# Reshaping a minibinder against an ascorbate-specific EIIA protein

A tyrosine sits on a loop of our target, offering its ring to a binder, with nonpolar side chains and a pair of histidines nearby. The target is the ascorbate-specific PTS system EIIA component from unclassified Anaerolineae.

Here is its sequence: MVLRKPDAKASSLSSMLTKETIKLGVRARDWRDAVREAGRLLVDSGGAEERYIEAMIAMVEEIGPYIVIAPGVALPHARPEDGVKRPCLSLLMLDPAIGFGNEHNDPVSLVIAFGAPESQKHLDALRDVARLLEDSERLERLRSAASADEVLEVVSAARY

And here is our starting minibinder, 64 residues long: MPEELTPEEFAAALDAIRRGEGDEDLLLRGLAFVEAAMFDKIYDPERLREAYQAVIEALRRHRQ

Here is the predicted structure of the unmutated complex.
Amino acid sequence: MVLRKPDAKASSLSSMLTKETIKLGVRARDWRDAVREAGRLLVDSGGAEERYIEAMIAMVEEIGPYIVIAPGVALPHARPEDGVKRPCLSLLMLDPAIGFGNEHNDPVSLVIAFGAPESQKHLDALRDVARLLEDSERLERLRSAASADEVLEVVSAARY
Amino acid sequence: MPEELTPEEFAAALDAIRRGEGDEDLLLRGLAFVEAAMFDKIYDPERLREAYQAVIEALRRHRQ
Repeated sequence: MVLRKPDAKASSLSSMLTKETIKLGVRARDWRDAVREAGRLLVDSGGAEERYIEAMIAMVEEIGPYIVIAPGVALPHARPEDGVKRPCLSLLMLDPAIGFGNEHNDPVSLVIAFGAPESQKHLDALRDVARLLEDSERLERLRSAASADEVLEVVSAARY
Repeated sequence: MPEELTPEEFAAALDAIRRGEGDEDLLLRGLAFVEAAMFDKIYDPERLREAYQAVIEALRRHRQ
């Protein structure tokens, strides 16, 4: 039996993101609302349990907005043990951008939440998102995407 | 994974990372250390945030 798979190593993000976990043009009242919306997409896709949403919020409340890792970009996540069922990723584009309280990178318009059920996949996802954000051309295409299909095209093209 | 860092090893790693020195394995192990410390609430939140940002920025810039 032949598995119909994309390029295995270069496609970790593209295998975690689907049209059902992408929302564009989202209006959030505050950062908690944005994290809940992004986490809801993970839960509804079967990737995480409800408690994962609250775990992600708790991390920011306890540590501060460390998850705002680049200008305009937040990466909410919590522990694998906090209710992740399978590798999953959601992408929320906010309009208008909102403050997370990060002195250097606010306001945030792009929220990428993720979960992985084990430590290595967790670190791999962090690495892959970090690389996506360093590609300024790809990031600009992502910010200007008009549809979930366009978002998926941009993320898929990031493979190496 | 024999890649767990002690606090002393992490301090040295963080110094190297801030100088732009570190391969991907060191960056990922450093990231794992900071996140574990955050989850366990072991260190000052401000210092953890600063360390996290340093490792993440290095990871973003890292060439393979």

Nothing here comes from an experiment: the structures and the effects on binding are all computational predictions.

That tyrosine is the target's Y66. The site also includes M59, I63 and I69, the histidines H77 and H122, and a helix carrying L123, L126, R127, A130 and R131. The binder meets this surface with its second and third helices. A script picks the replacements, and each mutant is built on the running best and compared with it.

## E35->S + F39->E + R49->V + Q53->M

On the binder's second helix, E35 hydrogen-bonds to target H77 and H122, while F39 rests against target M59, A78 and R79. On the third, R49 lies along the target loop around Y66, and Q53 has no lasting contact.

The calculation strongly disfavors this mutant and cannot place it reliably. Losing the histidine bonds and an aromatic ring together is a plausible cause, but we cannot single out a replacement.

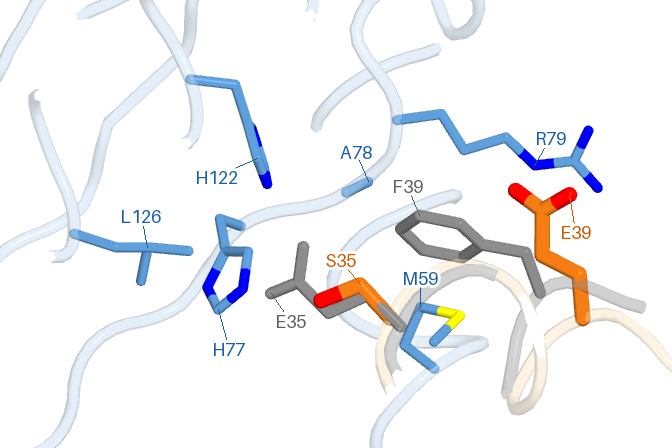
F39->E and E35->S laid onto the earlier pose near target M59, H77, R79 and H122, with old side chains gray, new ones orange and target residues blue. Only one of the repeated predictions is pictured each time, with dashes for its possible hydrogen bonds; only those that persist from model to model count as bonds in the text.

## Y52->H

Binder Y52, on the third helix, leans on target Y66 and hydrogen-bonds to target H77. With histidine here, the design is less likely to bind, by the model.

The Y66 contact survives, but the hydrogen bond goes, as does one from binder R60 to the backbone of target I69. A smaller, more polar ring probably fills this largely nonpolar spot less well.

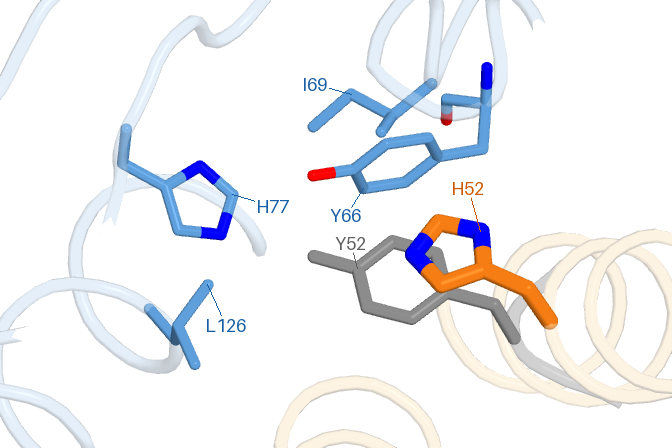
Y52->H beside target Y66, I69 and H77.

## R49->L

Binder R49 stretches across target I63, G64 and Y66 and hydrogen-bonds to the I63 backbone. Leucine in its place is heavily disfavored by the calculation.

It still meets I63 and Y66, but gives up G64 and the hydrogen bond. Its branched shape may sit awkwardly against the loop, although the contacts alone do not explain so large a drop.

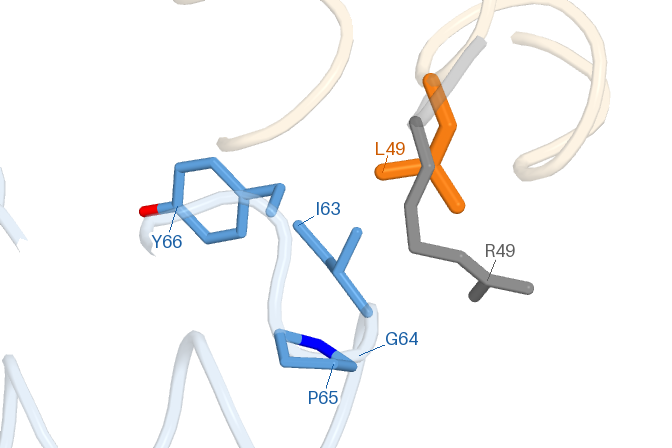
R49->L with target I63, G64, P65 and Y66.

## L5->M + F33->Y + M38->P + L48->V

Binder M38, in the second helix, nestles against target I63 and Y66. Binder L48 only grazes I63, and L5 and F33 make no regular contact. By the model, this combination is much less likely to bind.

V48 now meets target I63, but P38 hardly reaches the surface, and binder E24, A32 and F39 each lose some packing. Proline is the natural suspect because it disrupts helices, though it is not tested alone.

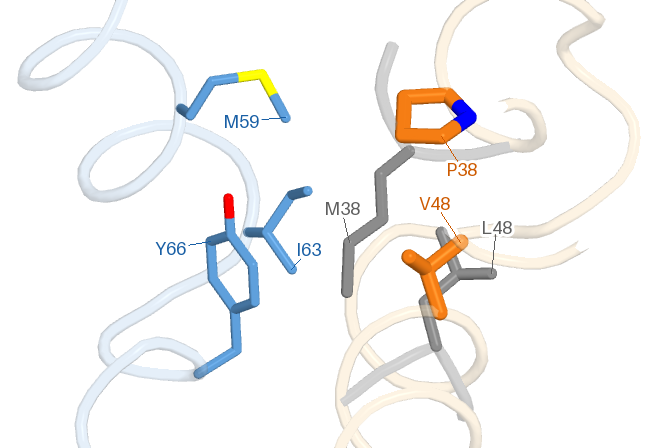
M38->P and L48->V near target M59, I63 and Y66.

## F39->W

Binder F39 sets its ring against target M59, A78 and R79. The calculation favors tryptophan here, and this mutant becomes the running best.

W39 keeps M59 and R79 and trades A78 for target P80, while binder E35 settles against target H122. The broader ring probably covers this patch more fully, and proline offers a good surface for an aromatic face.

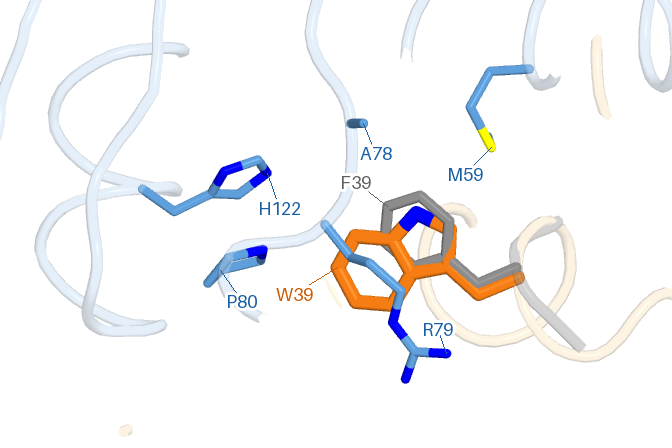
F39->W among target M59, A78, R79, P80 and H122.

## G22->A + R49->A + Y52->F + E57->D

In the running best, binder R49 still bonds to the backbone of target I63, and Y52 rests on target Y66. Binder E57 brushes target I69, and G22 sits in a loop without steady contact. The mutant is more likely to bind, by the model, so all four replacements carry forward.

F52 stays on Y66, while A49 scarcely reaches the target. Binder Q53 now packs against I69 and bonds to its backbone, and binder R60 shifts its backbone bond from I69 to target L133. Perhaps the smaller side chains let the third helix reseat. No single replacement earns the credit, but in this setting neither the arginine at 49 nor the hydroxyl at 52 is required.

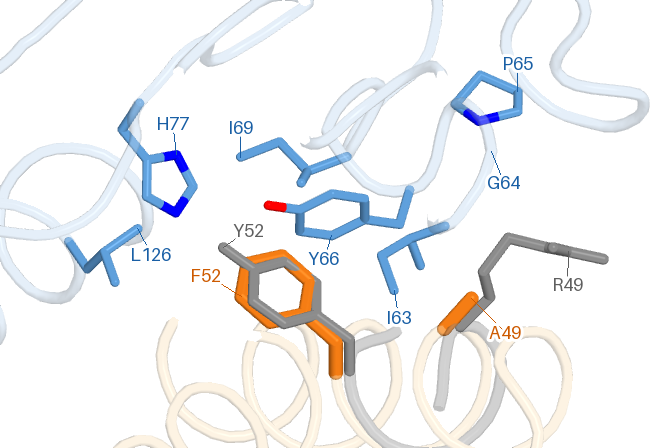
Y52->F and R49->A with target I63, Y66, I69 and H77.

## L59->F

Late in the third helix, binder L59 lies against target R127, and its backbone hydrogen-bonds to target R131. The calculation has no clear preference between the two residues, so leucine stays.

F59 also lies against R127. Elsewhere, binder F52 gains contact with target H77, and binder R60 loses its bond to target L133. Either nonpolar side chain seems able to cover the arginine's hydrocarbon stem.

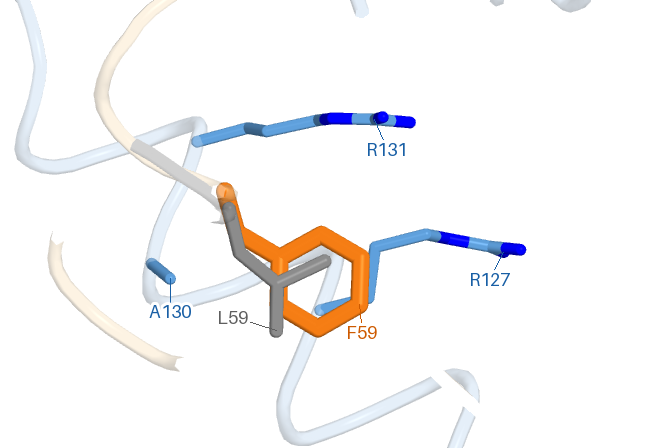
L59->F beside target R127, A130 and R131.

## E35->H + W39->D + K41->R + Q64->L

Binder E35 bonds to both target histidines, and W39 covers target M59, R79 and P80. Binder K41 forms a salt bridge with target E62, and the terminal Q64 skims target Y160. This set is strongly disfavored by the calculation.

R41 keeps the salt bridge, D39 makes a new one with R79, and the L64 backbone bonds to target R131. But H35 only rests against target H122, without the hydrogen bonds, and D39 abandons M59 and P80. The new polar contacts apparently cannot repay those losses, though the individual effects remain entangled.

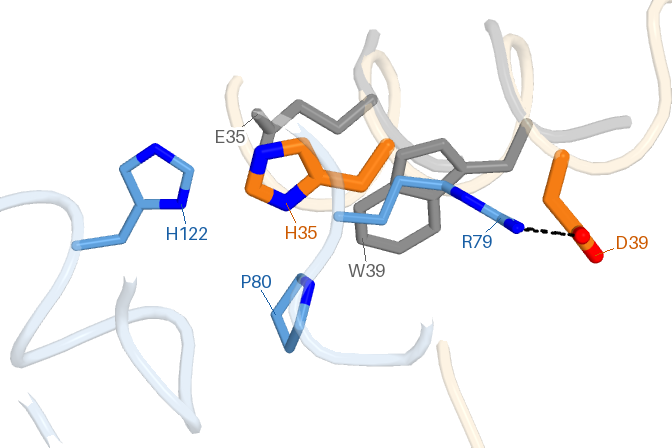
E35->H and W39->D near target R79, P80 and H122, with the old binder laid onto the new pose.

## L31->F + A32->Y + M38->F + Q64->W

Binder L31 touches target L123 and L126, A32 also touches L123, and M38 fits against target M59, I63 and Y66. Binder Q64 is at the fringe. With all four aromatic, the design is far less likely to bind, by the model.

No dependable arrangement of the complex emerges. We can only infer that so much added bulk crowds the closely fitted face of the second helix.

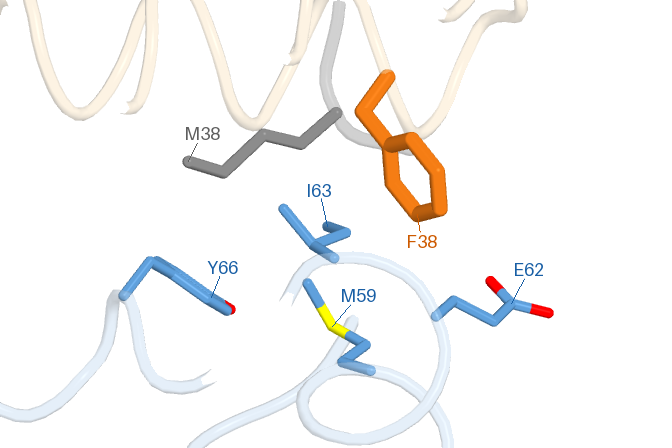
M38->F with target M59, E62, I63 and Y66.

## D40->E

Binder D40, on the second helix, has no consistent partner on the target. Glutamate leaves the design about as likely to bind, by the model, and is not kept.

E40 finds no partner either, as we might expect when the same charge simply moves outward by one carbon.

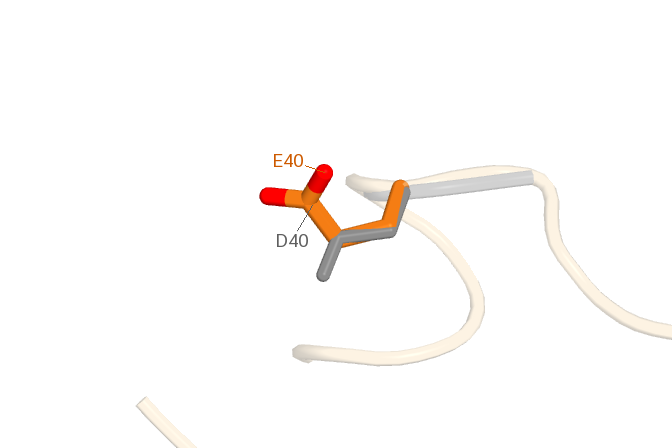
D40->E, with no target residue close enough to draw.

## L59->K

We return to binder L59, which lies against target R127 and bonds through its backbone to target R131. The calculation disfavors lysine by a wide margin.

The mutant has no trustworthy pose, so we reason from chemistry. Leucine and phenylalanine are both accepted here, whereas lysine brings a positive charge next to those arginines. Repulsion, along with the cost of partly burying a charge, is the likely problem.

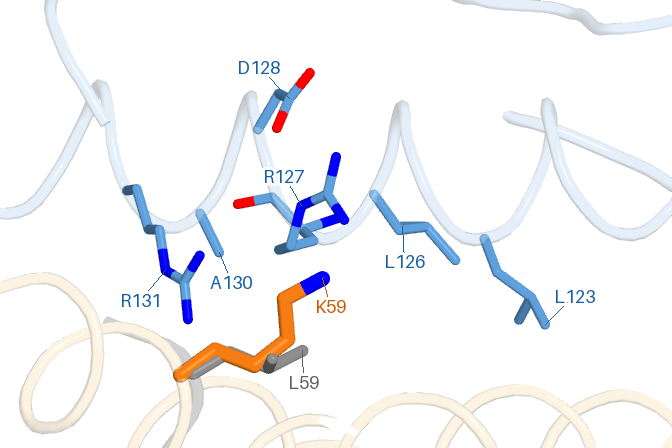
L59->K laid onto the earlier pose, near target R127, A130 and R131.

## I56->Y

Binder I56, on the third helix, contacts target I69. Tyrosine is favored by the calculation and joins the running best.

Y56 keeps I69 and reaches across to target L126 and A130, packing against both and hydrogen-bonding to their backbones. Binder Q53 shifts from I69 to target Y66, binder W39 gains target H122, and binder L31 lets go of target L123. The likely advantage is reach: the ring spans a nonpolar gap between loop and helix, and its hydroxyl finds partners at the far end.

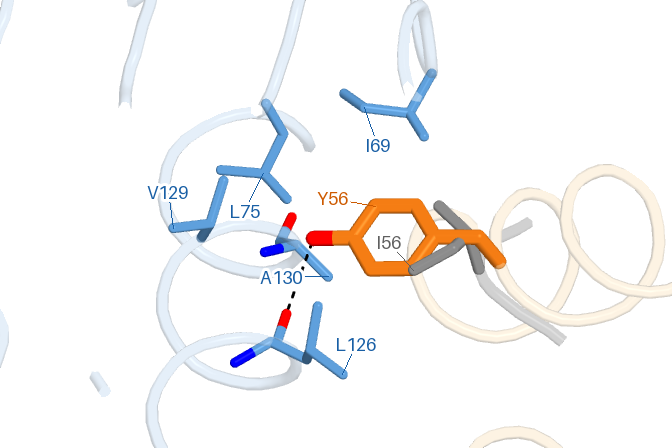
I56->Y among target I69, L75, L126, V129 and A130.

## P2->L

Near the binder's amino terminus, P2 touches target L123. Leucine is neither clearly favored nor disfavored by the calculation, and proline remains.

L2 makes no lasting contact, which suggests that this peripheral touch contributes little.

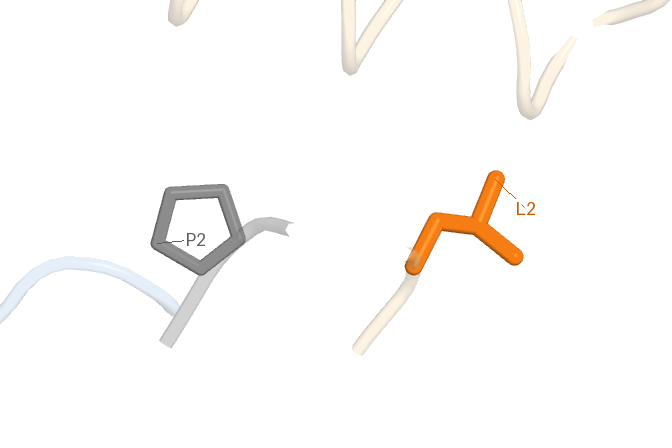
P2->L, with the old binder laid onto the new pose and no target residue near enough to draw.

## R61->H

Binder R61 lies near the end of the third helix and does not steadily engage the target. By the model, the likelihood of binding is essentially unchanged, so we keep arginine.

H61 is equally unengaged, which probably explains the indifference.

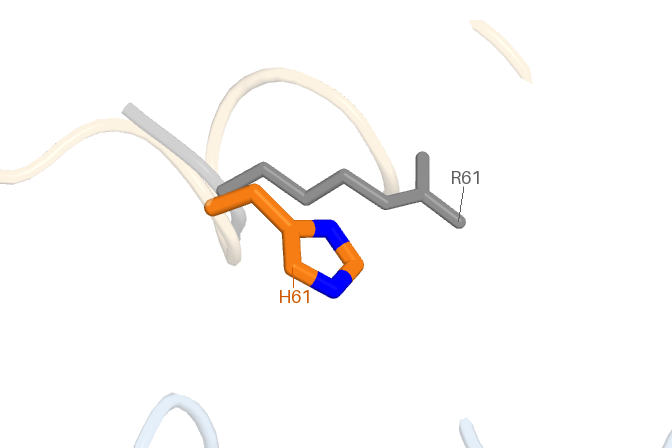
R61->H, with no target residue within drawing distance.

## L28->D

On the second helix, binder L28 rests against target R127. Aspartate makes the design less likely to bind, by the model.

D28 does form a salt bridge with R127, and binder L31 and L59 gain some packing, but binder E35 loses its packing against target H122. An exposed charge pair competes with water, and it may be worth less here than leucine's cover over the arginine stem.

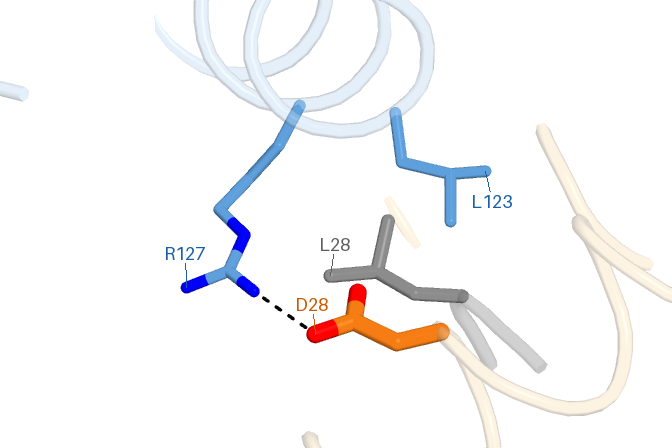
L28->D beside target L123 and R127.

## Q64->R

The binder's terminal Q64 now just brushes target R131. The calculation treats arginine about the same, and the running best stands.

R64 packs against R131, bringing like charges together. Contact and repulsion may cancel, or both may matter little at a mobile chain end.

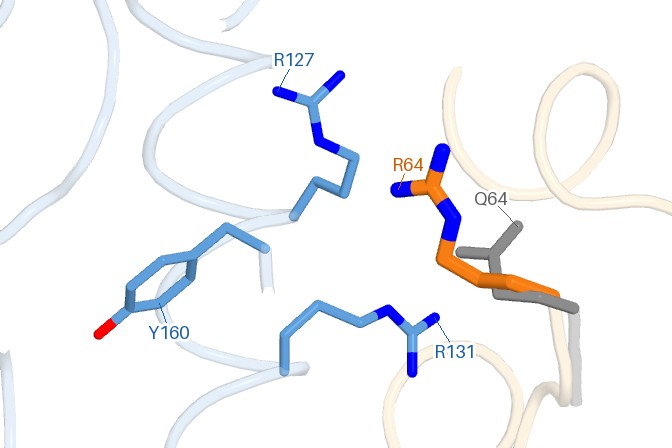
Q64->R near target R127, R131 and Y160.

## P2->E + E24->L + W39->F + A49->R

Binder P2 touches target L123, while E24 lies against target R127 and forms a salt bridge with target R131. Binder W39 covers target M59, R79, P80 and H122, and A49 grazes target I63 and Y66. This mutant is much less likely to bind, by the model.

Neither E2 nor L24 holds on to the target. F39 and R49 recover their starting contacts, which means giving up P80 and H122, and binder Q53 loses its bond to the Y66 backbone. Undoing the tryptophan probably costs something, since it is favored on its own, and the lost salt bridge may add to that. We cannot apportion the drop.

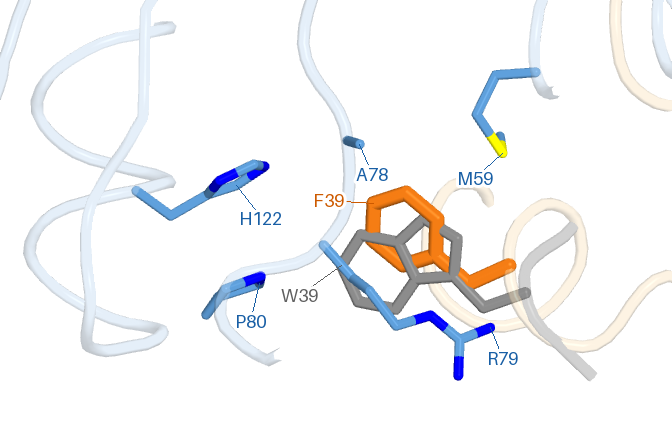
W39->F among target M59, A78, R79, P80 and H122.

## G22->A + F39->W + R49->A + Y52->F + I56->Y + E57->D

These are the replacements carried into the overall best design, the one we reach with I56->Y. The calculation strongly favors it over the start and predicts its interface with confidence.

Its sequence is: MPEELTPEEFAAALDAIRRGEADEDLLLRGLAFVEAAMWDKIYDPERLAEAFQAVYDALRRHRQ

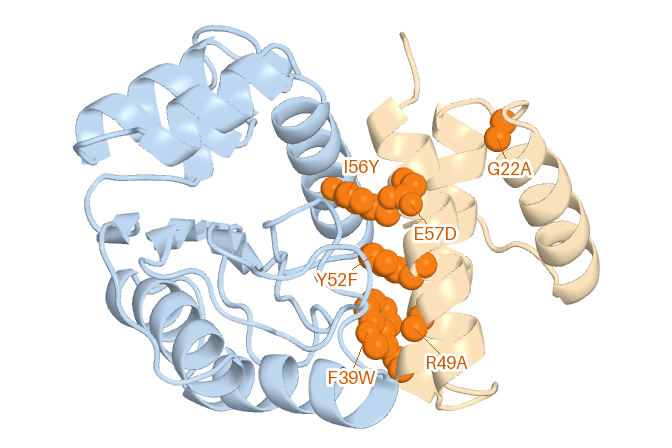
The whole final complex, with the target pale blue, the binder pale orange and the side chains that differ from the start as orange spheres.

So what does this target want? On the binder's second helix, the predictions favor tryptophan at 39, spread over target M59, R79, P80 and H122. The favored designs also retain glutamate at 35 for the target histidines, methionine at 38 for the patch around target I63, and glutamate at 24 opposite target R131, though these positions change only in combinations.

On the third helix, the predictions favor tyrosine at 56, linking target I69 to L126 and A130. Position 52 takes phenylalanine or tyrosine against target Y66, while binder Q53 and R60 hydrogen-bond to the backbone of that target loop. Position 49 accepts arginine, or alanine with its accompanying replacements, whereas leucine is strongly disfavored. Near target R127, the predicted preference is for nonpolar side chains: leucine at 28, and leucine or phenylalanine at 59.

The predictions argue against lysine at 59, aspartate at 28 and histidine at 52. Less directly, they argue against proline or several added aromatics in the second helix, and against an acid at 39. Although this site carries several arginines, the calculation favors covering them with well-fitted nonpolar side chains over trading that packing for a new salt bridge.